# Fitting a nanobody to the strands of a glyoxylase-like hydrolase

How can a binder grip a surface that mixes backbone hydrogen-bonding groups, acidic side chains and hydrophobic patches? Polar groups need partners to replace the water they lose, while nonpolar groups need a close fit. A site on the strands of a glyoxylase-like metal-dependent hydrolase (beta-lactamase superfamily II) poses both problems.

Target: MLFRQYLLTNPIAASYLLGCGSLSQGVVVDPLEDEVDIYIEEAKKLGMNIVYVIDTHLHADHVSGAKKLVEKTGAQYILHQSADTSYDFTPVQDGDELMAGNTKLTFLHTPGHTPEHISVVVTDTTRGDQPWFVLTGHTLMVGDAGRTELASSIEEGAKDLFESLKKLTSLEDHIEVYPGAFSGSVCGRKLSGKPSSTIGFEKRFNHALQIGNKEEFIDYMTKDVPPRPDNFKEIRKKNQGKL

Starting nanobody: QVQLQESGGGLVQAGGSLRLSCAASGNISRRNLYGWYRQAPGKERELVASILFPRFTYYADSVKGRFTISRDNAKNTVYLQMNSLKPEDTAVYYCAAAIIERLTPDVLPNAEYDYWGQGTQVTVSS

Predicted starting complex, target first:
């Protein structure tokens, strides 16, 4: 399996290029608009055709690179079937599986940050039939969980997030966690500067995962909320194709 | 409860082209799997091509490179473009549909279809 993590600091975001070199099929997850040529150039160097572009959710903190990538590559654009957009996309739902060569993608519906949020479980079928890592977007992040007030009501988002985190922590402990954001005085209270973890480590040391009572979790997520980005509604509308 | 209506069948000379259409109505979903089957006299019905999403397709080996399946979600219509036709392509062609509850890697070649059209005759003369 080929895997690249791209870390941007303005805005703070993580994007991913991964796939199967032997069958020349690549996937880009959470692309940024200004980084599109980087994904295309690296995929070319690695001998991959980009066949899937996935957004874990309709972002409010940056303009997605998905439109430009699809136009340049002809890849299928993947969103959760509930995504509210003006354009066509490949709709997935909880438990769906797709292949990029020998790379298996399993989609989990993990709402909370947004109602259409998905996490992507990745299995390298050349190594085994067990999941290796999960791209968690803004649901489970290293050291904390995603904020819930940007695209949902803050309380309803927190209810959904509680259940979504239970779904993610039911994955085996060895499974690596790759988030959509990292190190952020603006994104959470305890987000780590290390841009990856494991399910097992987060279960032990991520405070958001240690709150077993749903009402206590909702209280935790709805207090001390960071300031909203100034243009988050406009960015989300642009990513929906409604501007 | 999907209803399927095929059209576009007929008589064509070997080497010619034909385009089949399948109009779908009723309980339509972007997650409907569509397939084209064919049955020649005295033969078992065989899957020719299937499509779930615009670029998520399967083709039988006997038609790869000659046939193209496509769908227009706005018109709820599935097409089979048949090029370089041979006399052995002579058959009744059926449109079929299934509603996919969960997508798996093997769904395209292995799905069971619940809804069937009436069929359209394709005859390829030598």
């Amino acid at each position: 399996m080929l895997f690249r993590q791209y870390l941007l600091t303005n805005p703070i975001a993580a994007s991913y290029l991964l796939g199967c070199g032997s069958l020349s099929q690549g996937v880009v997850v959470d692309p940024l608009e200004d980084e599109v040529d980087i994904y295309i150039e690296e995929a070319k160097k690695l001998g991959m055709n980009i066949v899937y572009v996935i957004d874990t959710h309709l972002h409010a903190d940056h303009v997605s690179g998905a439109k430009k990538l699809v136009e340049k590559t002809g890849a299928q654009y993947i969103l959760h079937q509930s995504a509210d957009t003006s354009y066509d996309f490949t709709p997935v739902q909880d438990g769906d599986e797709l292949m990029a060569g020998n790379t298996k993608l399993t989609f989990l519906h993990t709402p909370g940050h947004t109602p259409e949020h998905i996490s992507v479980v990745v299995t390298d079928t050349t190594r085994g039939d067990q999941p290796w890592f999960v791209l968690t977007g803004h649901t489970l992040m290293v050291g904390d969980a995603g904020r819930t007030e940007l695209a949902s009501s803050i309380e309803e988002g927190a209810k959904d997030l509680f259940e979504s985190l239970k779904k993610l922590t039911s994955l085996e402990d060895h499974i690596e966690v790759y988030p959509g954001a990292f190190s952020g005085s603006v994104c959470g209270r305890k987000l780590s500067g290390k841009p990856s973890s494991t399910i097992g480590f987060e279960k032990r040391f991520n405070h958001a995962l240690q709150i077993g009572n749903k009402e206590e979790f909702i209280d935790y997520m709805t207090k001390d909320v960071p300031p909203r980005p100034d243009n988050f509604k406009e960015i989300r509308k642009k990513n929906q194709g409604k501007l | 409860q999907v209803q399927l209506q095929e059209s576009g069948g007929g008589l064509v000379q070997a080497g010619g082209s034909l385009r089949l259409s399948c109009a779908a109505s009723g309980n339509i979903s972007r997650r409907n799997l569509y397939g084209w089957y064919r049955q020649a006299p005295g033969k078992e019905r065989e899957l020719v091509a299937s499509i779930l999403f615009p670029r998520f397709t399967y083709y039988a080996d006997s038609v790869k490179g000659r046939f193209t399946i496509s769908r227009d979600n706005a018109k709820n219509t599935v097409y089979l473009q048949m090029n370089s036709l041979k006399p052995e392509d002579t058959a009744v062609y059926y449109c079929a549909a299934a509603i996919i509850e969960r997508l798996t890697p093997d769904v395209l070649p292995n799905a069971e279809y619940d809804y069937w059209g009436q069929g359209t005759q394709v005859t390829v003369s030598s």

All structures and outcomes here are computed, and none is measured in a laboratory. Numbering runs sequentially along each chain rather than following an antibody scheme.

The nanobody begins with all three binding loops in contact: Arg30 and Arg31 in CDR1; Phe53, Arg55 and Phe56 in CDR2; and Glu101, Arg102, Leu103 and Pro105 in CDR3. Each mutant is made from, and compared with, the best design so far. Edited residues always belong to the nanobody.

## Arginine 55 to lysine, leucine 103 to phenylalanine, threonine 104 to aspartate

Q: What's the likely effect of these three edits?

A: A large loss in binding is predicted, so the starting design stays. Arg55 touches the target's Gly74 and Gln76, Leu103 packs against its Asp96 and Leu98, and Thr104 only grazes its Glu97. The mutant has no reliable pose. A bulky ring or an added negative charge beside this acidic strand might be responsible.

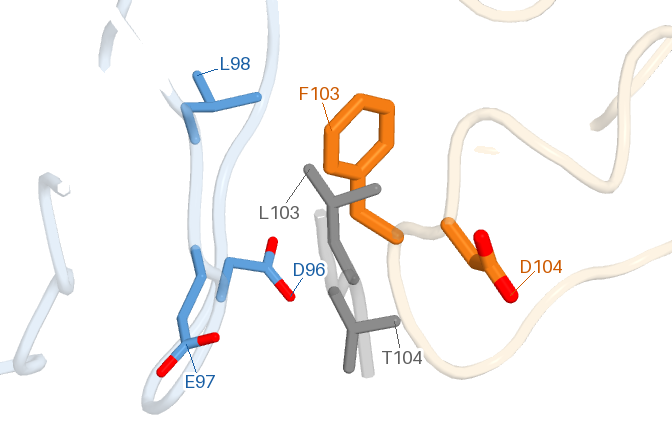
Leucine 103 to phenylalanine and threonine 104 to aspartate near Asp96, Glu97 and Leu98, with old side chains gray, new ones orange and target residues blue. Here and below, any dashes link polar atoms that lie close in one sampled model; a bond that most other predictions lack is treated as absent in the text.

## Arginine 31 to methionine, arginine 102 to serine, proline 105 to valine

Q: Is it true that these edits would leave binding unaffected?

A: No, predicted binding drops sharply, and they are discarded. Arg31 and Arg102 form salt bridges with the target's Asp96 and Glu97, while Pro105 rests against its Glu97 and Met99. Losing both positive charges could explain why no convincing complex forms, though no edit is isolated.

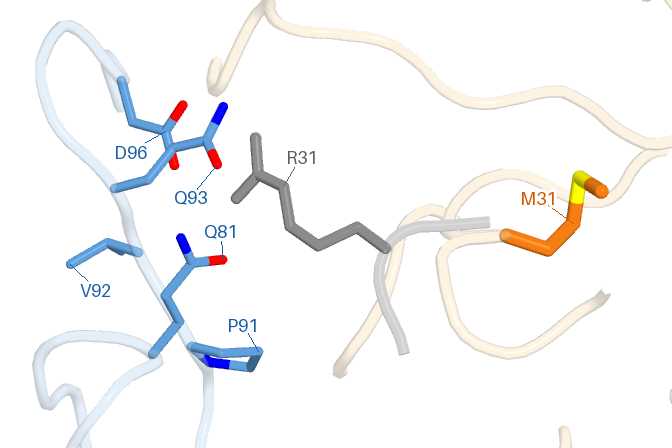
Arginine 31 to methionine, overlaid on the earlier pose near the target's Pro91, Gln93 and Asp96.

## Asparagine 32 to isoleucine, tyrosine 34 to methionine, arginine 55 to tryptophan

Q: Could these edits weaken the interaction?

A: Unlikely; they are predicted to strengthen it, and all three are carried forward. Positions 32 and 34 make no steady target contact before or after. Trp55 gives up arginine's hydrogen bond to the target's Gly74 backbone, but packs against Tyr52, Gln76, Thr90 and Leu98 and hydrogen-bonds to Gln76 and Thr90. The nanobody's Phe56 loses touch with Leu98. A broad ring with a polar NH plausibly suits this mixed patch, but the gain belongs to the trio.

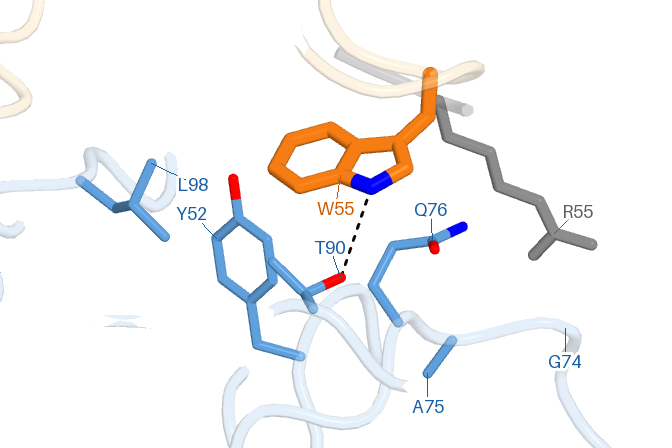
Arginine 55 to tryptophan near the target's Tyr52, Gln76, Thr90 and Leu98.

## Arginine 31 to lysine, threonine 104 to tyrosine

Q: What's the likely effect of this pair?

A: Binding is predicted to be much weaker, so neither is kept. Besides its salt bridge, Arg31 hydrogen-bonds to the target's Pro91 backbone and packs against Gln93. The mutant cannot be placed reliably. Lysine keeps the charge but may not span these partners, or tyrosine may crowd the target's Glu97.

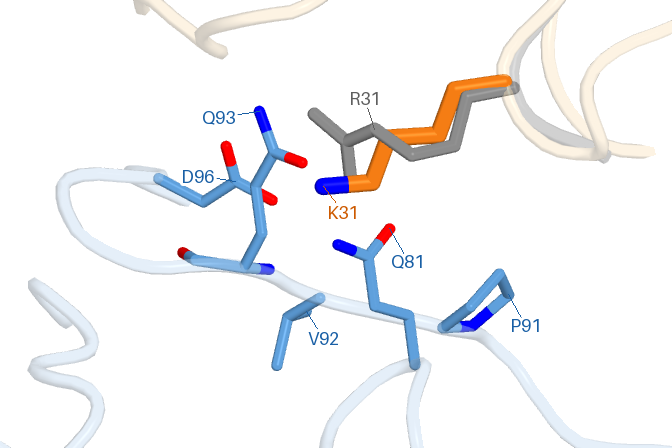
Arginine 31 to lysine, overlaid on the earlier pose near the target's Pro91, Gln93 and Asp96.

## Arginine 31 to glutamine, glutamate 101 to serine, leucine 103 to tyrosine

Q: Is it true that binding would be unchanged by these edits?

A: No, it is expected to fall steeply, and the mutant is dropped. Glu101 and Leu103 use their backbones to hydrogen-bond with the target's Gln93, Asp96 and Glu97, which the new residues could in principle also do. The uncertain pose may instead reflect glutamine's missing charge or tyrosine's bulk.

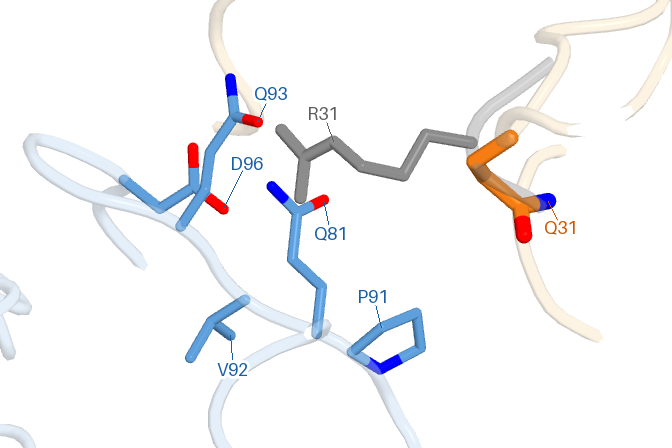
Arginine 31 to glutamine, overlaid on the earlier pose near the target's Pro91, Gln93 and Asp96.

## Arginine 30 to serine, tryptophan 55 to arginine, glutamate 101 to lysine

Q: Could this combination weaken the interaction?

A: Yes, it is expected to weaken it greatly, and the mutant is set aside. The pose shifts, and Ser30 loses arginine's contacts with the target's Asp88, Phe89 and Pro91. Arg55 makes only a backbone hydrogen bond to the target's Gln76, which the nanobody's Phe56 now touches. Lys101 keeps the backbone bond to Gln93, so losses at 30 and 55 seem the likelier causes.

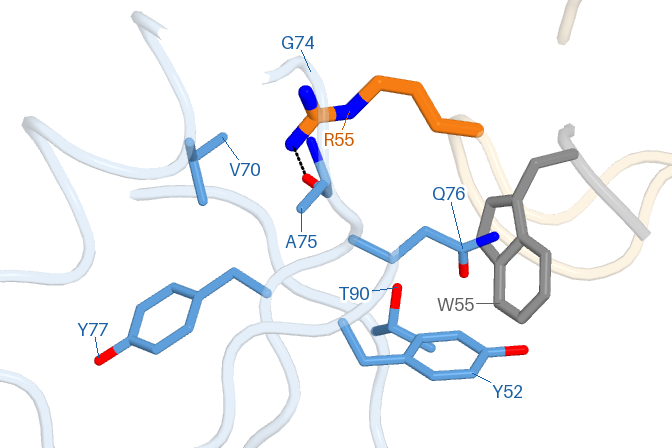
Tryptophan 55 to arginine near the target's Tyr52, Gln76 and Thr90.

## Arginine 31 to leucine, tryptophan 55 to tyrosine, leucine 103 to lysine

Q: What's the likely effect of making these edits together?

A: A major loss in computed binding, so none is retained. All three loops change and no dependable pose emerges. Leucine cannot pair with the target's Asp96, tyrosine offers its Tyr52 and Thr90 a smaller ring, and lysine brings charge near its Leu98. Any of these could contribute.

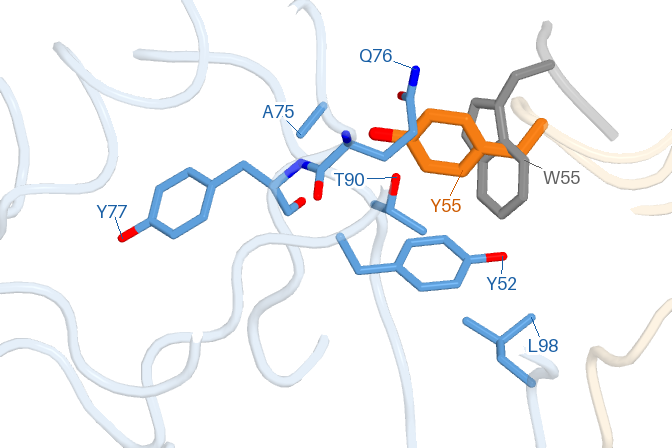
Tryptophan 55 to tyrosine, overlaid on the earlier pose near the target's Tyr52, Gln76 and Thr90.

## Arginine 31 to leucine

Q: Is it true that leucine at 31 alone would leave binding unaffected?

A: No, predicted binding falls heavily, and Arg31 stays. This edit is enough to leave the pose unresolved. A hydrocarbon side chain presumably cannot replace arginine's bonds to the target's Asp96 and Pro91 backbone.

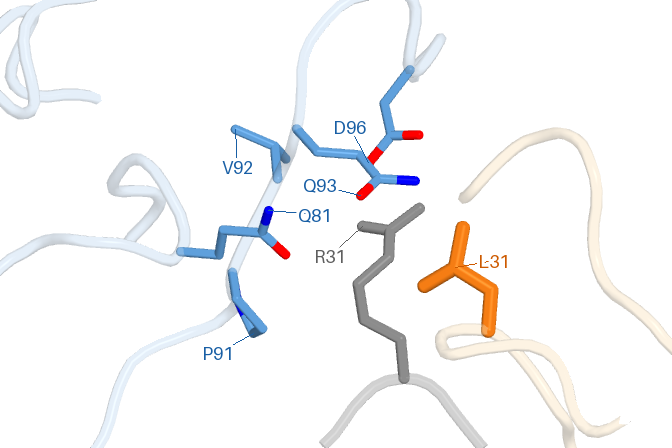
Arginine 31 to leucine near the target's Pro91, Gln93 and Asp96.

## Leucine 103 to methionine

Q: Could methionine at 103 weaken the interaction?

A: Yes, the modelled interaction weakens severely, and the edit is not kept. Leu103 lies against the target's Asp96 and Leu98 and pairs backbone to backbone with Glu97. Methionine is also hydrophobic, yet yields no trustworthy pose. Its longer, more flexible chain may support that pairing less well.

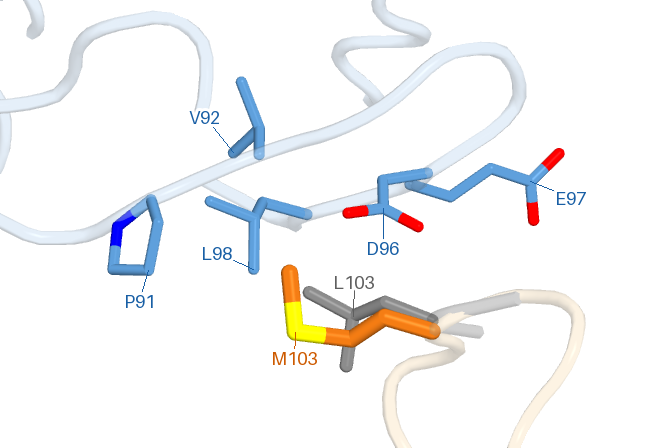
Leucine 103 to methionine near the target's Asp96, Glu97 and Leu98.

## Phenylalanine 53 to histidine

Q: What's the likely effect of histidine at 53?

A: A steep loss in binding is expected, so Phe53 remains. Its ring lies against the target's Thr90 and Pro91, whereas the mutant finds no clear pose. Histidine is smaller and more polar, probably a poorer partner for proline's hydrocarbon ring.

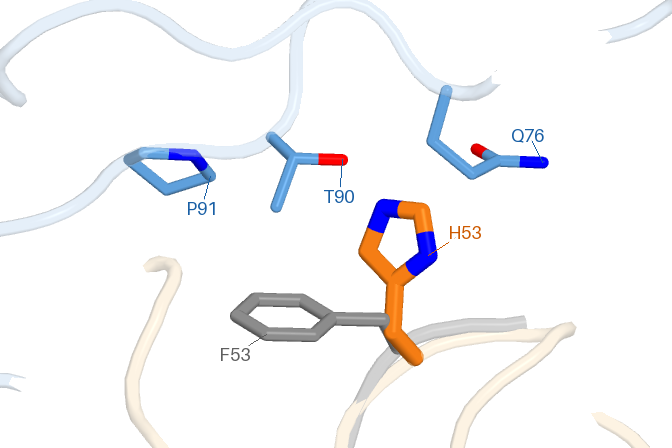
Phenylalanine 53 to histidine, overlaid on the earlier pose near the target's Thr90 and Pro91.

## Arginine 31 to glycine

Q: Is it true that glycine at 31 would make no difference to binding?

A: No, modelled binding is far weaker, and the edit is discarded. Nothing remains to reach the target's Pro91, Gln93 or Asp96, and the pose becomes uncertain. Together with leucine, this suggests that arginine's own interactions matter.

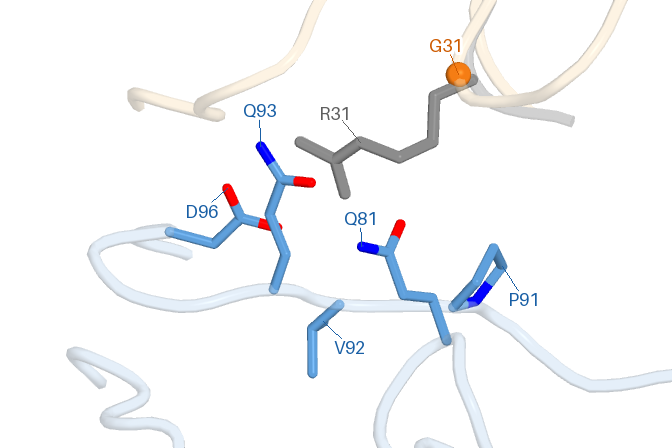
Arginine 31 to glycine, overlaid on the earlier pose near the target's Pro91, Gln93 and Asp96.

## Phenylalanine 53 to leucine, arginine 102 to phenylalanine, leucine 103 to isoleucine

Q: Could these three edits weaken the interaction?

A: Yes, a large drop is predicted, and the mutant is left behind. Position 53 loses its ring beside the target's Pro91, position 102 loses the side chain that hydrogen-bonds to its Gly95 backbone, and position 103 changes shape. Without a credible pose, their effects cannot be separated.

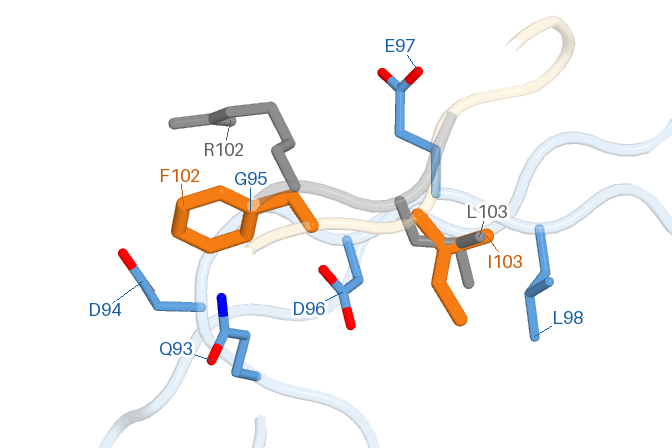
Leucine 103 to isoleucine and arginine 102 to phenylalanine, overlaid on the earlier pose near the target's Gly95, Asp96 and Glu97.

## Leucine 103 to isoleucine

Q: What's the likely effect of isoleucine at 103 alone?

A: A gain in predicted binding, making this the best design so far. Ile103 keeps the backbone bonds to the target's Asp96 and Glu97 and still packs against Asp96, but loses Leu98. These contacts do not explain the gain. Isoleucine's branch near the backbone favors an extended shape, which may steady the pairing. The previous mutant's loss therefore probably involves position 53, 102 or both.

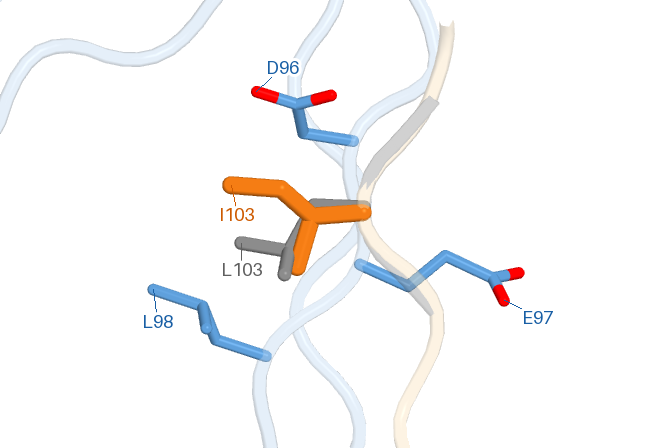
Leucine 103 to isoleucine near the target's Asp96, Glu97 and Leu98.

## Arginine 31 to valine, glutamate 101 to isoleucine

Q: Is it true that this pair would leave binding as it is?

A: No, predicted binding declines sharply, and neither edit is kept. No firm pose is found. Glu101 bonds to the target's Gln93 through its backbone, so the earlier single edits point more toward losing Arg31 and its salt bridge to the target's Asp96.

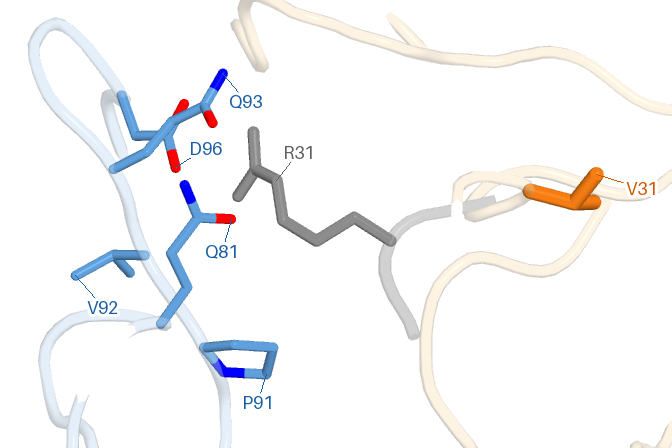
Arginine 31 to valine, overlaid on the earlier pose near the target's Pro91, Gln93 and Asp96.

## Proline 54 to glutamate, alanine 98 to valine

Q: Could these two edits weaken the interaction?

A: Unlikely; they are expected to strengthen it, and both are carried forward. Neither position steadily touches the target before or after, so contacts offer no explanation. Removing proline might relax CDR2 between Phe53 and Trp55, or valine might brace the base of CDR3.

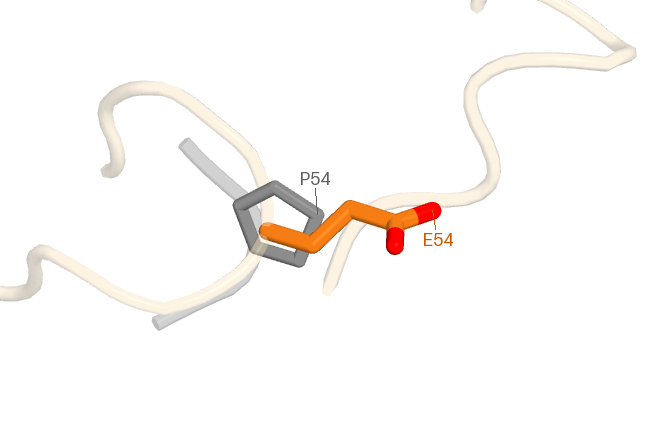
Proline 54 to glutamate, with no target residue close enough to be drawn.

## Phenylalanine 53 to leucine, isoleucine 103 to glycine

Q: What's the likely effect of combining these edits?

A: A large loss in modelled binding, so the best design so far stands. The mutant has no well-defined pose. Leucine may cover the target's Thr90 and Pro91 poorly, while glycine removes packing against its Asp96 and may loosen the backbone pairing with Glu97.

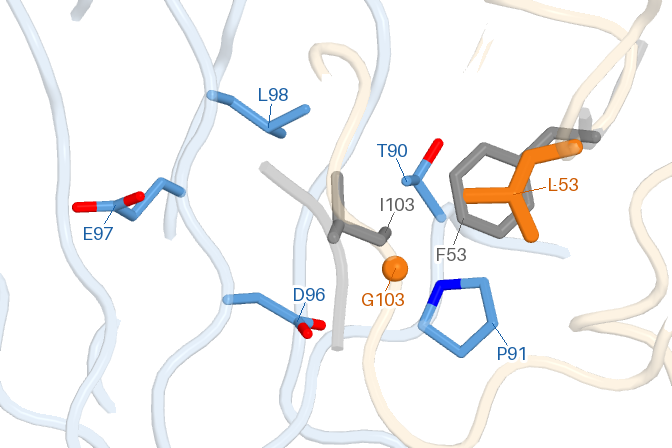
Phenylalanine 53 to leucine and isoleucine 103 to glycine, overlaid on the earlier pose near the target's Thr90, Pro91, Asp96 and Glu97.

## What this target wants from a binder

The best design overall carries Ile32, Met34, Glu54, Trp55, Val98 and Ile103. It has a confidently modelled interface and is predicted to bind far better than the start.

Final nanobody: QVQLQESGGGLVQAGGSLRLSCAASGNISRRILMGWYRQAPGKERELVASILFEWFTYYADSVKGRFTISRDNAKNTVYLQMNSLKPEDTAVYYCAAVIIERITPDVLPNAEYDYWGQGTQVTVSS

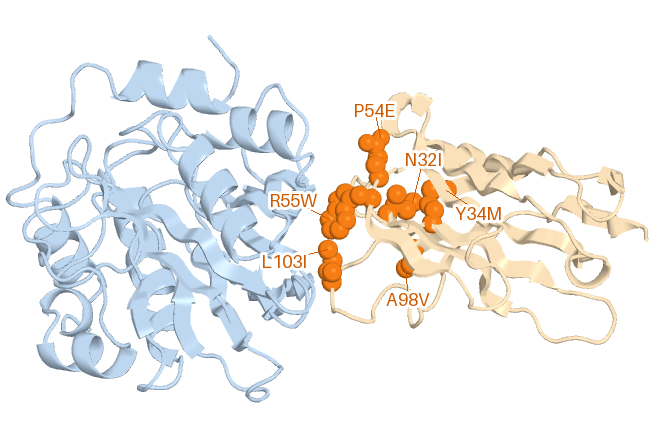
The final complex, with the target pale blue, the nanobody pale orange and side chains that differ from the start as orange spheres.

The predictions favor arginine at 31, facing the target's Pro91 backbone and Asp96; phenylalanine at 53, against its Thr90 and Pro91; and isoleucine at 103, along its Asp96 and Glu97. Single edits support each choice.

Combined edits give less direct support to tryptophan at 55, against the target's Tyr52, Gln76 and Thr90, and arginine at 102, reaching its Gly95 and Glu97. The nanobody's Arg30, Glu101 and Pro105 complete the interface, though none is tested alone.

The predictions argue against replacing Arg31, putting a polar ring such as histidine at 53, or placing flexible or bulky residues at 103. Similar chemistry is no guarantee: methionine and isoleucine are both hydrophobic, yet move predicted binding in opposite directions.